# Shaping a helical minibinder against RsfS

The target is the ribosomal silencing factor RsfS from *Salinispira pacifica*: MSENMSEQMNEQEIHREAVKNTARFMDEIKLEDVVTLDFQGKSSITDYYIIATVNSYGQLRGAVKRLHEYFYQQQIDCRGGKKQSEEDNWTLLDCDYFIIHLMTKEARAFYDLEKLWFEAERLETGA

The starting design is a 68-residue minibinder: QSEYEEEIEEAQKLAEAGNLEEGIELMIKVLVKIQDDEDDDEDVREARRLLPPLMGKAIKEAKALQAQ

Modelled complex:
């Protein structure tokens, strides 16, 4: 009964799939080195991070626009990235149960969030 | 003193007390808010300028402790 599995998909699995699909989309639009962290309920602020590198201000602006369009189509509530400047090296999009981090290469290496929460599980997304 | 500066101070106090992970989480929460605050006043601009270096300092300290 193939319908049984789709009917039993829980909210956590729905969120996990949405995060995976978002990371794949970010890779498709050429954001660099897309990494997804699953906090497994251990963070007080969110359930997942998706971290990616932007290589220029133009790429940042384009990525923010395309991500908001994607989220509108997917009916994912998301806010952030409206007030960008060329000086910004770390932009966040808050999508309720996940936060997207768009960082310049230099900022990403400096903050190195991926290693700060080394106990967070890396989520395999195919990206 | 703006609401953001108070939250940043709270995060700094958590970090100074050794609660580095909680301090950094609070700083990320503040960063999310201030990046898209539609008010373009001096308090918002000052918070945007101050938070990243404080965050970097806290993260560096947290990683140093993890390496011990």
């Amino acid at each position: 009964m193939s319908e049984n599995m789709s009917e039993q998909m829980n909210e956590q699995e729905i969120h996990r799939e949405a995060v995976k699909n978002t990371a794949r989309f970010m890779d498709e639009i050429k954001l660099e080195d897309v990494v997804t962290l699953d906090f497994q309920g251990k963070s007080s602020i969110t359930d997942y991070y998706i971290i990616a590198t932007v290589n220029s201000y133009g790429q940042l602006r384009g990525a923010v626009k395309r991500l908001h369009e994607y989220f509108y189509q997917q009916q994912i509530d998301c806010r952030g990235g409206k007030k960008q400047s060329e000086e910004d090296n770390w932009t966040l999009l808050d999508c309720d149960y996940f936060i997207i981090h768009l960082m310049t290469k230099e900022a990403r290496a400096f903050y190195d969030l991926e290693k700060l929460w080394f106990e967070a599980e890396r989520l395999e997304t195919g990206a | 003193q703006s609401e953001y500066e108070e939250e940043i101070e709270e995060a700094q106090k958590l970090a100074e007390a050794g609660n580095l992970e909680e301090g950094i989480e609070l700083m990320i929460k503040v960063l999310v808010k201030i990046q898209d605050d539609e008010d373009d006043d001096e308090d918002v601009r000052e918070a945007r300028r101050l938070l990243p270096p404080l965050m970097g300092k806290a993260i560096k300290e947290a990683k140093a402790l993890q390496a011990q």

The site on the target includes strand residues such as Trp90, Leu92 and Asp94, helical residues such as Tyr111 and Leu116, and loops carrying Ser43 to Ile45, Arg79 to Lys83, Asp88, Trp117 and Phe118. The binder faces it with helices 2 and 3. Below, target residues are labelled as such, and all others belong to the binder.

Structures and outcomes alike are computed rather than measured, with each sequence change judged by how its predicted interface scores. Every variant is built on the running best and compared with it, beginning with the starting design.

## The core of helices 2 and 3

Variant 1 combines p.Met55Arg with p.Ala62Gln and is far inferior by the score. Met55 originally rests on target Trp90 and Ala62 grazes target Leu116, but the variant yields no reliable pose from which to read new contacts. Bringing a charge and a larger polar group to these nonpolar surfaces may be costly, though the two effects cannot be separated.

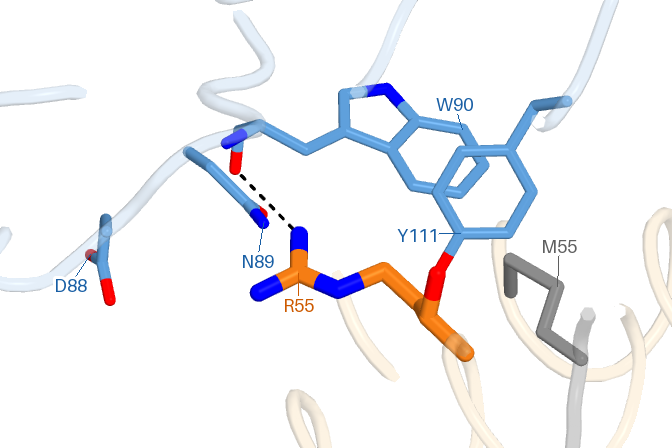
The p.Met55Arg substitution near target Asp88, Trp90 and Tyr111, with the old side chain in gray, the new one in orange and target residues in blue. Each close-up shows one of several predicted models, with close polar atoms joined by dashes; the description keeps to bonds found in a majority of the models.

Variant 2, p.Met55Glu, is inferior by the score. The binder shifts, and residue 55 leaves target Trp90 to hydrogen-bond with and lie against target Tyr49 and Trp117. Along helix 2, Glu21 picks up target Ser44 and Ile45, while Ile24, Glu25 and Lys29 each lose contacts. A carboxylate appears to be a poor replacement for nonpolar packing here, even when it finds partners.

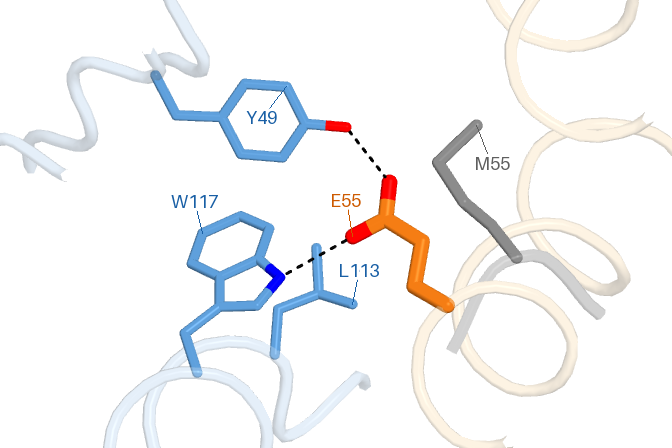
The p.Met55Glu substitution with target Tyr49, Leu113 and Trp117, the old binder laid onto the new pose.

With p.Gly23Ala and p.Gln35Thr, variant 3 scores as inferior. Position 23 has no stable target contact in either form. Gln35 hydrogen-bonds to the backbone of target Trp90 and Leu92, whereas Thr35 only brushes target Gly80 and Leu92, and Leu31 also comes away from target Trp90. Threonine is probably too short to reach the strand, although an effect of Ala23 is not excluded.

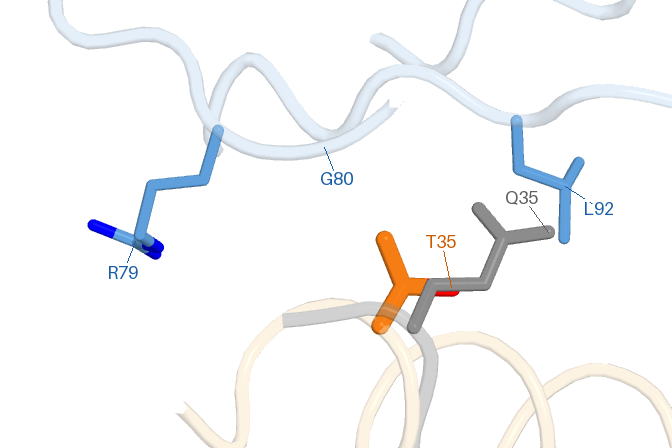
The p.Gln35Thr substitution with target Arg79, Gly80 and Leu92, the old binder superimposed on the new pose.

Variant 4 introduces p.Ile24Pro and is far inferior by the score. Ile24 sits against target Leu116 and Trp117; with proline, the model cannot place the binder with confidence. Proline lacks the backbone hydrogen that a helix needs, so it may distort helix 2 as well as remove that packing.

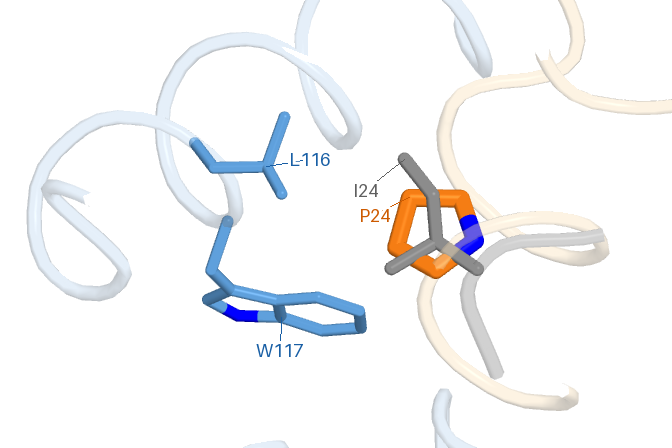
The p.Ile24Pro substitution beside target Leu116 and Trp117.

## Along helix 3

The pair p.Glu38Lys and p.Gln66Asn makes variant 5 inferior by the score. Loop residue 38 is marginal in both forms, skimming target Lys82 and Lys83 before and only the latter afterwards. Asn66 keeps the hydrogen bond to the backbone of target Leu116 but loses the packing of Gln66 on target Leu116 and Phe118. Either the shorter side chain or the added positive charge near target lysines could be responsible.

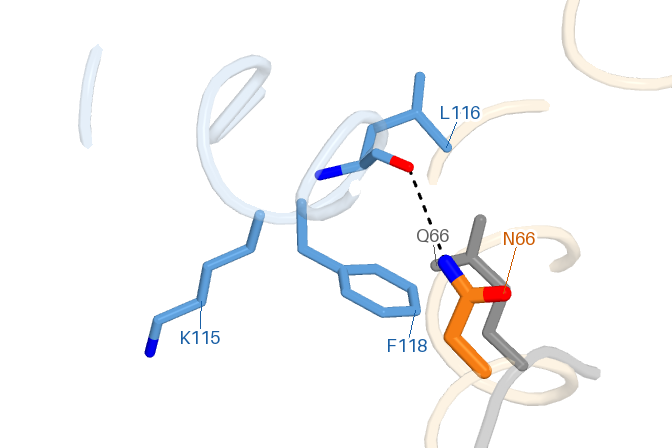
The p.Gln66Asn substitution with target Lys115, Leu116 and Phe118.

In variant 6, p.Pro52Val gives an inferior score. Valine, like proline, makes only glancing contact with target Tyr111, and Arg48 gains a salt bridge to target Asp88. These contacts do not explain the decline.

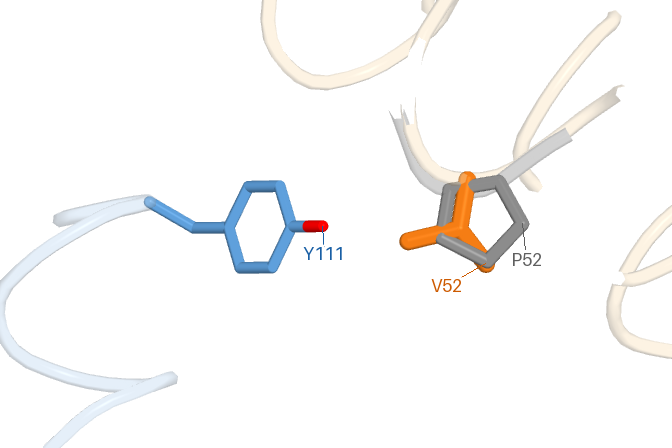
The p.Pro52Val substitution next to target Tyr111.

Variant 7, p.Met55Pro, is inferior by the score. Residue 55 loses target Trp90 and finds no other lasting partner. Further along, Gln66 lets go of target Leu116 and Phe118, which suggests that proline disturbs the lie of helix 3. New contacts, including Arg49 with target Glu87 and Lys60 with target Phe110, do not compensate.

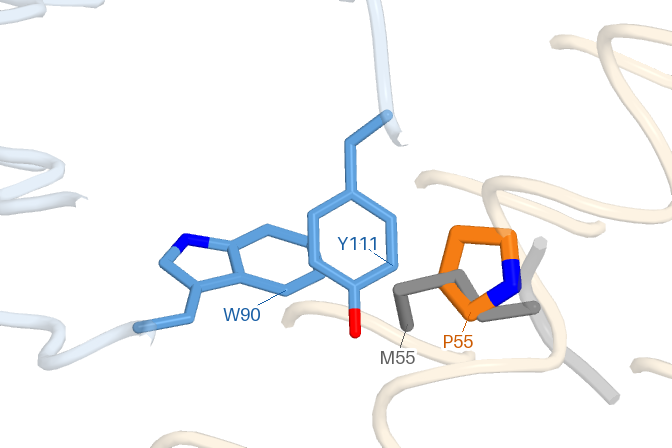
The p.Met55Pro substitution with target Trp90 and Tyr111.

Variant 8 carries p.Ile28Val and p.Pro52Glu, and the score rates it inferior. Ile28 spans target Ile45 and Trp117, but the smaller valine reaches only the former. Glu52 remains at the fringe of target Tyr111, and the salt bridge from Arg48 to target Asp88 appears again. Lost packing at position 28 is a plausible cause, but Glu52 may contribute.

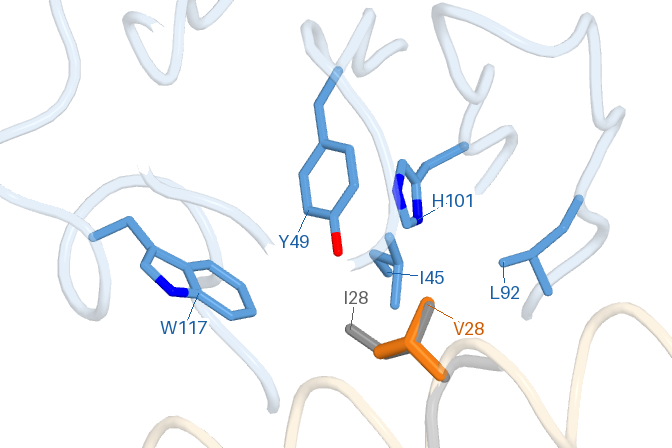
The p.Ile28Val substitution among target Ile45, Tyr49, Leu92, His101 and Trp117.

Variant 9, p.Pro52Phe, is superior by the score and becomes the running best. Where proline hardly meets target Tyr111, phenylalanine packs against target Trp90. Elsewhere, Glu25 reaches target Ser43, Gln35 forms a backbone-to-backbone hydrogen bond with target Lys82, and Arg48 pairs with target Asp88. That salt bridge also occurs in the inferior Val52 and Glu52 variants, so the likelier explanation is a ring large enough to reach the tryptophan.

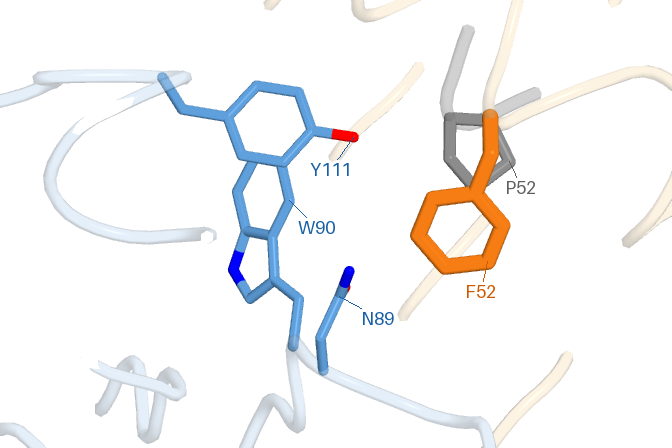
The p.Pro52Phe substitution with target Asn89, Trp90 and Tyr111.

Adding p.Leu51Val and p.Met55Leu produces variant 10, which is superior by the score, and both are carried forward. Position 51 stays off the target, while Leu55 lies on target Trp90 as methionine does. Gln35 gains a backbone hydrogen bond with target Lys83, although Glu25, Ile28 and Glu38 each give up a contact. Leucine preserves the nonpolar character that arginine, glutamate and proline fail to reproduce at this depth in a helix, but the gain cannot be assigned to either substitution alone.

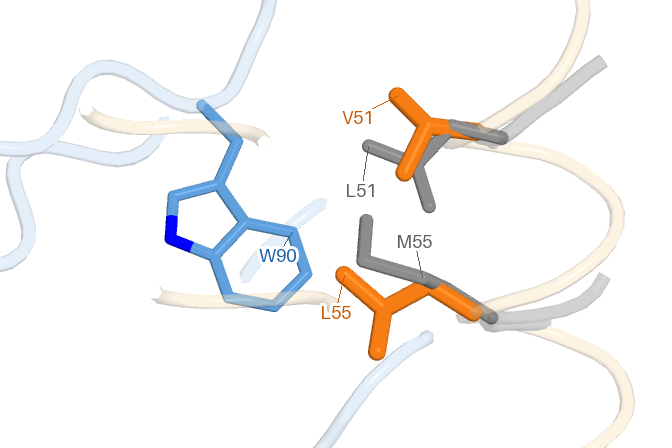
The p.Met55Leu and p.Leu51Val substitutions with target Trp90.

## Helix 2 and the connecting loop

Variant 11 joins p.Asp40Phe to p.Lys60Arg and is far inferior by the score. Phe40 leans on target Lys83 as Asp40 does, and Arg60 reaches target Phe110 where lysine has no regular contact. However, Gln35 loses its backbone hydrogen bonds with target Lys82 and Lys83, and Asp36 no longer packs on target Gly80. A bulky ring in place of an acid may unsettle the fit against this basic loop, though Arg60 is not tested separately.

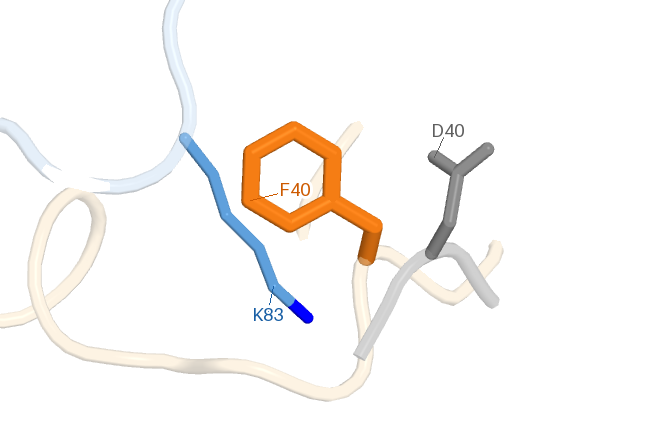
The p.Asp40Phe substitution beside target Lys83.

For p.Leu31Ile with p.Arg48Gly, variant 12, the score is far inferior. Residue 31 still meets target Leu92, but glycine abolishes the salt bridge to target Asp88. Ile28 and Lys29 also leave target Ile45, and Glu25 loses its hydrogen bond to target Ser43. Glycine may loosen helix 3, and isoleucine, which branches close to the backbone, may alter how helix 2 sits.

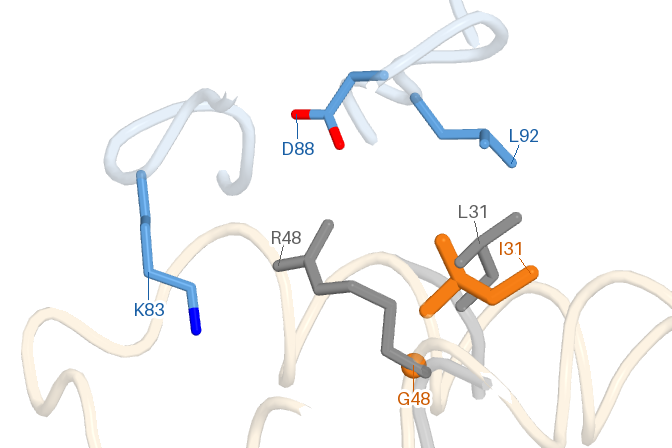
The p.Leu31Ile and p.Arg48Gly substitutions with target Lys83, Asp88 and Leu92.

Variant 13 pairs p.Glu25Val with p.Leu31Ile and is likewise far inferior. Val25 retains contact with target Ile45 but cannot make the hydrogen bonds of glutamate to target Ser43 and Ser44. Ile31 stays on target Leu92, while Ile28 again leaves target Ile45 and Gln66 leaves target Phe118. Both variants containing Ile31 fare badly, but each also removes a polar interaction, so its share is uncertain.

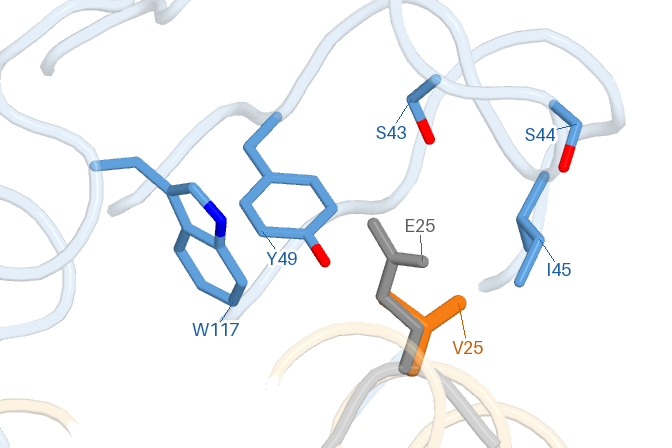
The p.Glu25Val substitution with target Ser43, Ser44, Ile45, Tyr49 and Trp117.

## Contacts around the rim

Variant 14, p.Gln66Ile, is about equal by the score, and Gln66 stays. Isoleucine gives up the hydrogen bond to the backbone of target Leu116 but still covers target Leu116 and Phe118. Together with the Asn66 variant, which keeps the bond and loses the packing, this suggests that covering the surface matters more here.

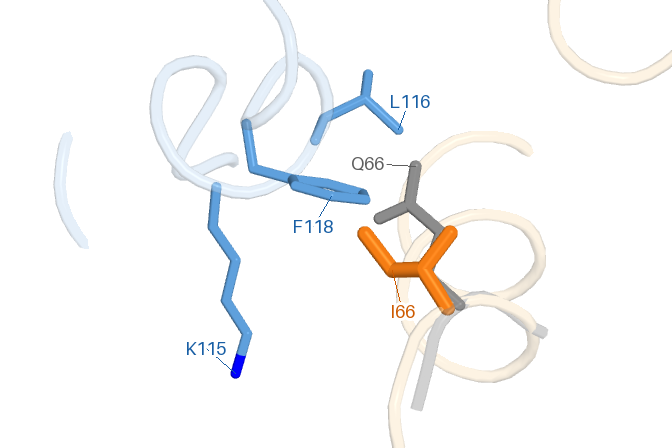
The p.Gln66Ile substitution with target Lys115, Leu116 and Phe118.

Variant 15 contains p.Gln35Met and p.Asp36Glu and is inferior by the score. Met35 packs on target Leu92, but the hydrogen bonds to the target strand and to the backbone of target Gly81 through Lys83 disappear. Glu36 trades the hydrogen bond to target Gly80 and the salt bridge to target Lys82 for a salt bridge to target Arg79, and comes close to the like charge of target Asp94. Both changes could hurt; as with Thr35, position 35 seems to miss the long-reaching amide of glutamine.

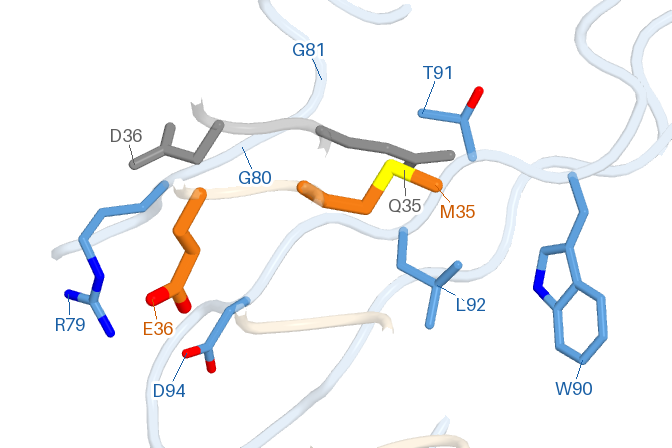
The p.Gln35Met and p.Asp36Glu substitutions with target Arg79, Gly80, Trp90, Leu92 and Asp94.

With p.Ile24Tyr and p.Arg48Asn, variant 16 is far inferior by the score. Tyrosine packs on target Leu116 and Trp117, which Ile24 touches only lightly in the running best. Asn48 reduces the salt bridge with target Asp88 to a hydrogen bond. Gln35 and Gln66 also lose hydrogen bonds to target Lys83 and Leu116, respectively. The ring may crowd the interface, the lost charge may matter, or both.

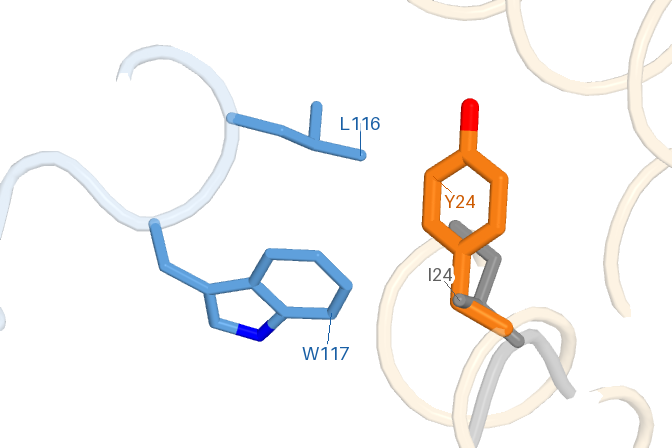
The p.Ile24Tyr substitution against target Leu116 and Trp117.

Variant 17, p.Val32Ala plus p.Lys63Ile, is superior by the score and takes over as the running best. Ala32 keeps target Leu92 and withdraws from target Asp94. Ile63 gives up the hydrogen bonds of lysine to the backbone of target Phe110 and Tyr111, and packs on target Lys115 as well as Leu116. Lys60 now bonds to the backbone of target Phe110, and Glu25 regains target Trp117. Less nonpolar bulk beside an acid and more beside a leucine could both help, but neither is isolated.

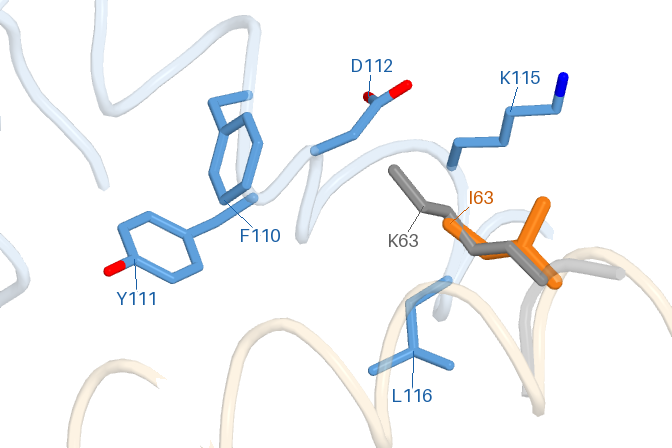
The p.Lys63Ile substitution with target Phe110, Tyr111, Asp112, Lys115 and Leu116.

## Outer positions

The substitutions p.Glu7Leu and p.Asp41Asn leave variant 18 roughly level by the score, and neither is kept. Position 7 in helix 1 and position 41 in the loop make no persistent target contact before or after. That fits the neutral result, although Ile28 loses its packing on target Leu92.

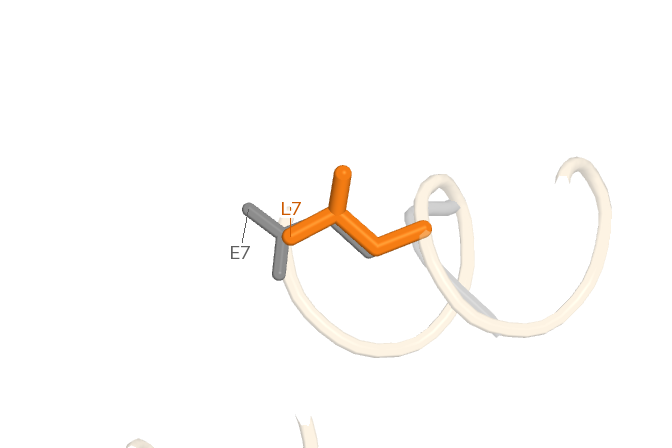
The p.Glu7Leu substitution, with no target residue close enough to be drawn.

Variant 19 combines p.Arg49Asp with p.Gln66Ile and is comparable by the score, so the running best stands. Residue 49 has no steady partner on the target with either charge. Ile66 again forgoes the backbone hydrogen bond while packing on target Leu116 and Phe118, an apparently even exchange.

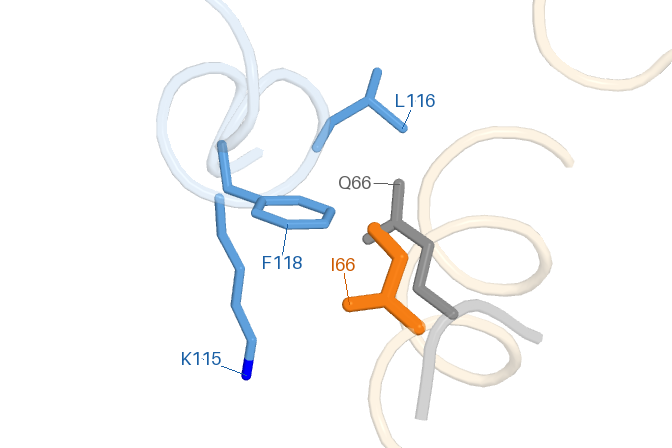
The p.Gln66Ile substitution near target Lys115, Leu116 and Phe118.

## What RsfS favors in a binder

The overall best is variant 17, carrying p.Val32Ala, p.Leu51Val, p.Pro52Phe, p.Met55Leu and p.Lys63Ile. It is far superior to the starting design by the score, and its interface is predicted with confidence.

Its sequence is: QSEYEEEIEEAQKLAEAGNLEEGIELMIKVLAKIQDDEDDDEDVREARRLVFPLLGKAIKEAIALQAQ

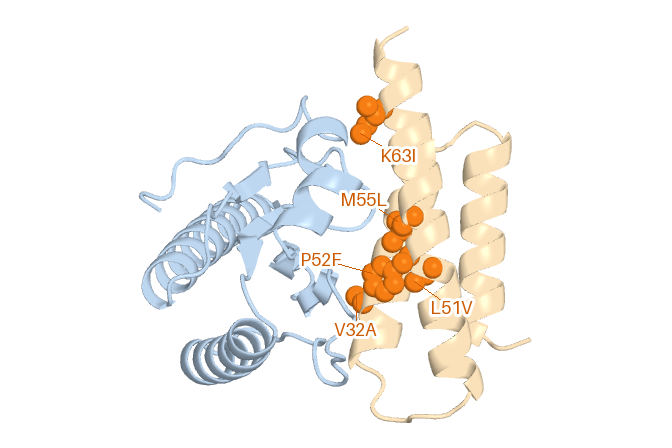
The whole final complex, with the target in pale blue, the binder in pale orange and side chains that differ from the start as orange spheres.

The predictions favor a nonpolar center. Target Trp90 is best served by an aromatic ring at position 52 and an aliphatic side chain such as leucine at 55. Ile28, Leu31 and a small residue at 32 cover target Leu92, with Ile28 also reaching target Ile45. Ile24, Ile59 and Ile63 surround target Leu116, and position 66 accepts glutamine or isoleucine, both able to reach target Phe118.

Around this center, the predictions favor polar groups of the right length and charge: Glu25 for target Ser43 and Ser44, Gln35 for the backbone of target Trp90 and Leu92, Asp36 for target Gly80 and Lys82, and Arg48 for target Asp88. The evidence for these is less direct, because each is altered only alongside another substitution.

The clearest choices to avoid are proline at 24 or 55, a charge at 55, and a side chain at 52 that falls short of the tryptophan. Paired variants also counsel caution with tyrosine at 24, valine at 28, isoleucine at 31 and phenylalanine at 40. Added contacts alone do not raise the predicted quality of this interface, particularly when they come at the expense of the hydrogen bonds around Gln35.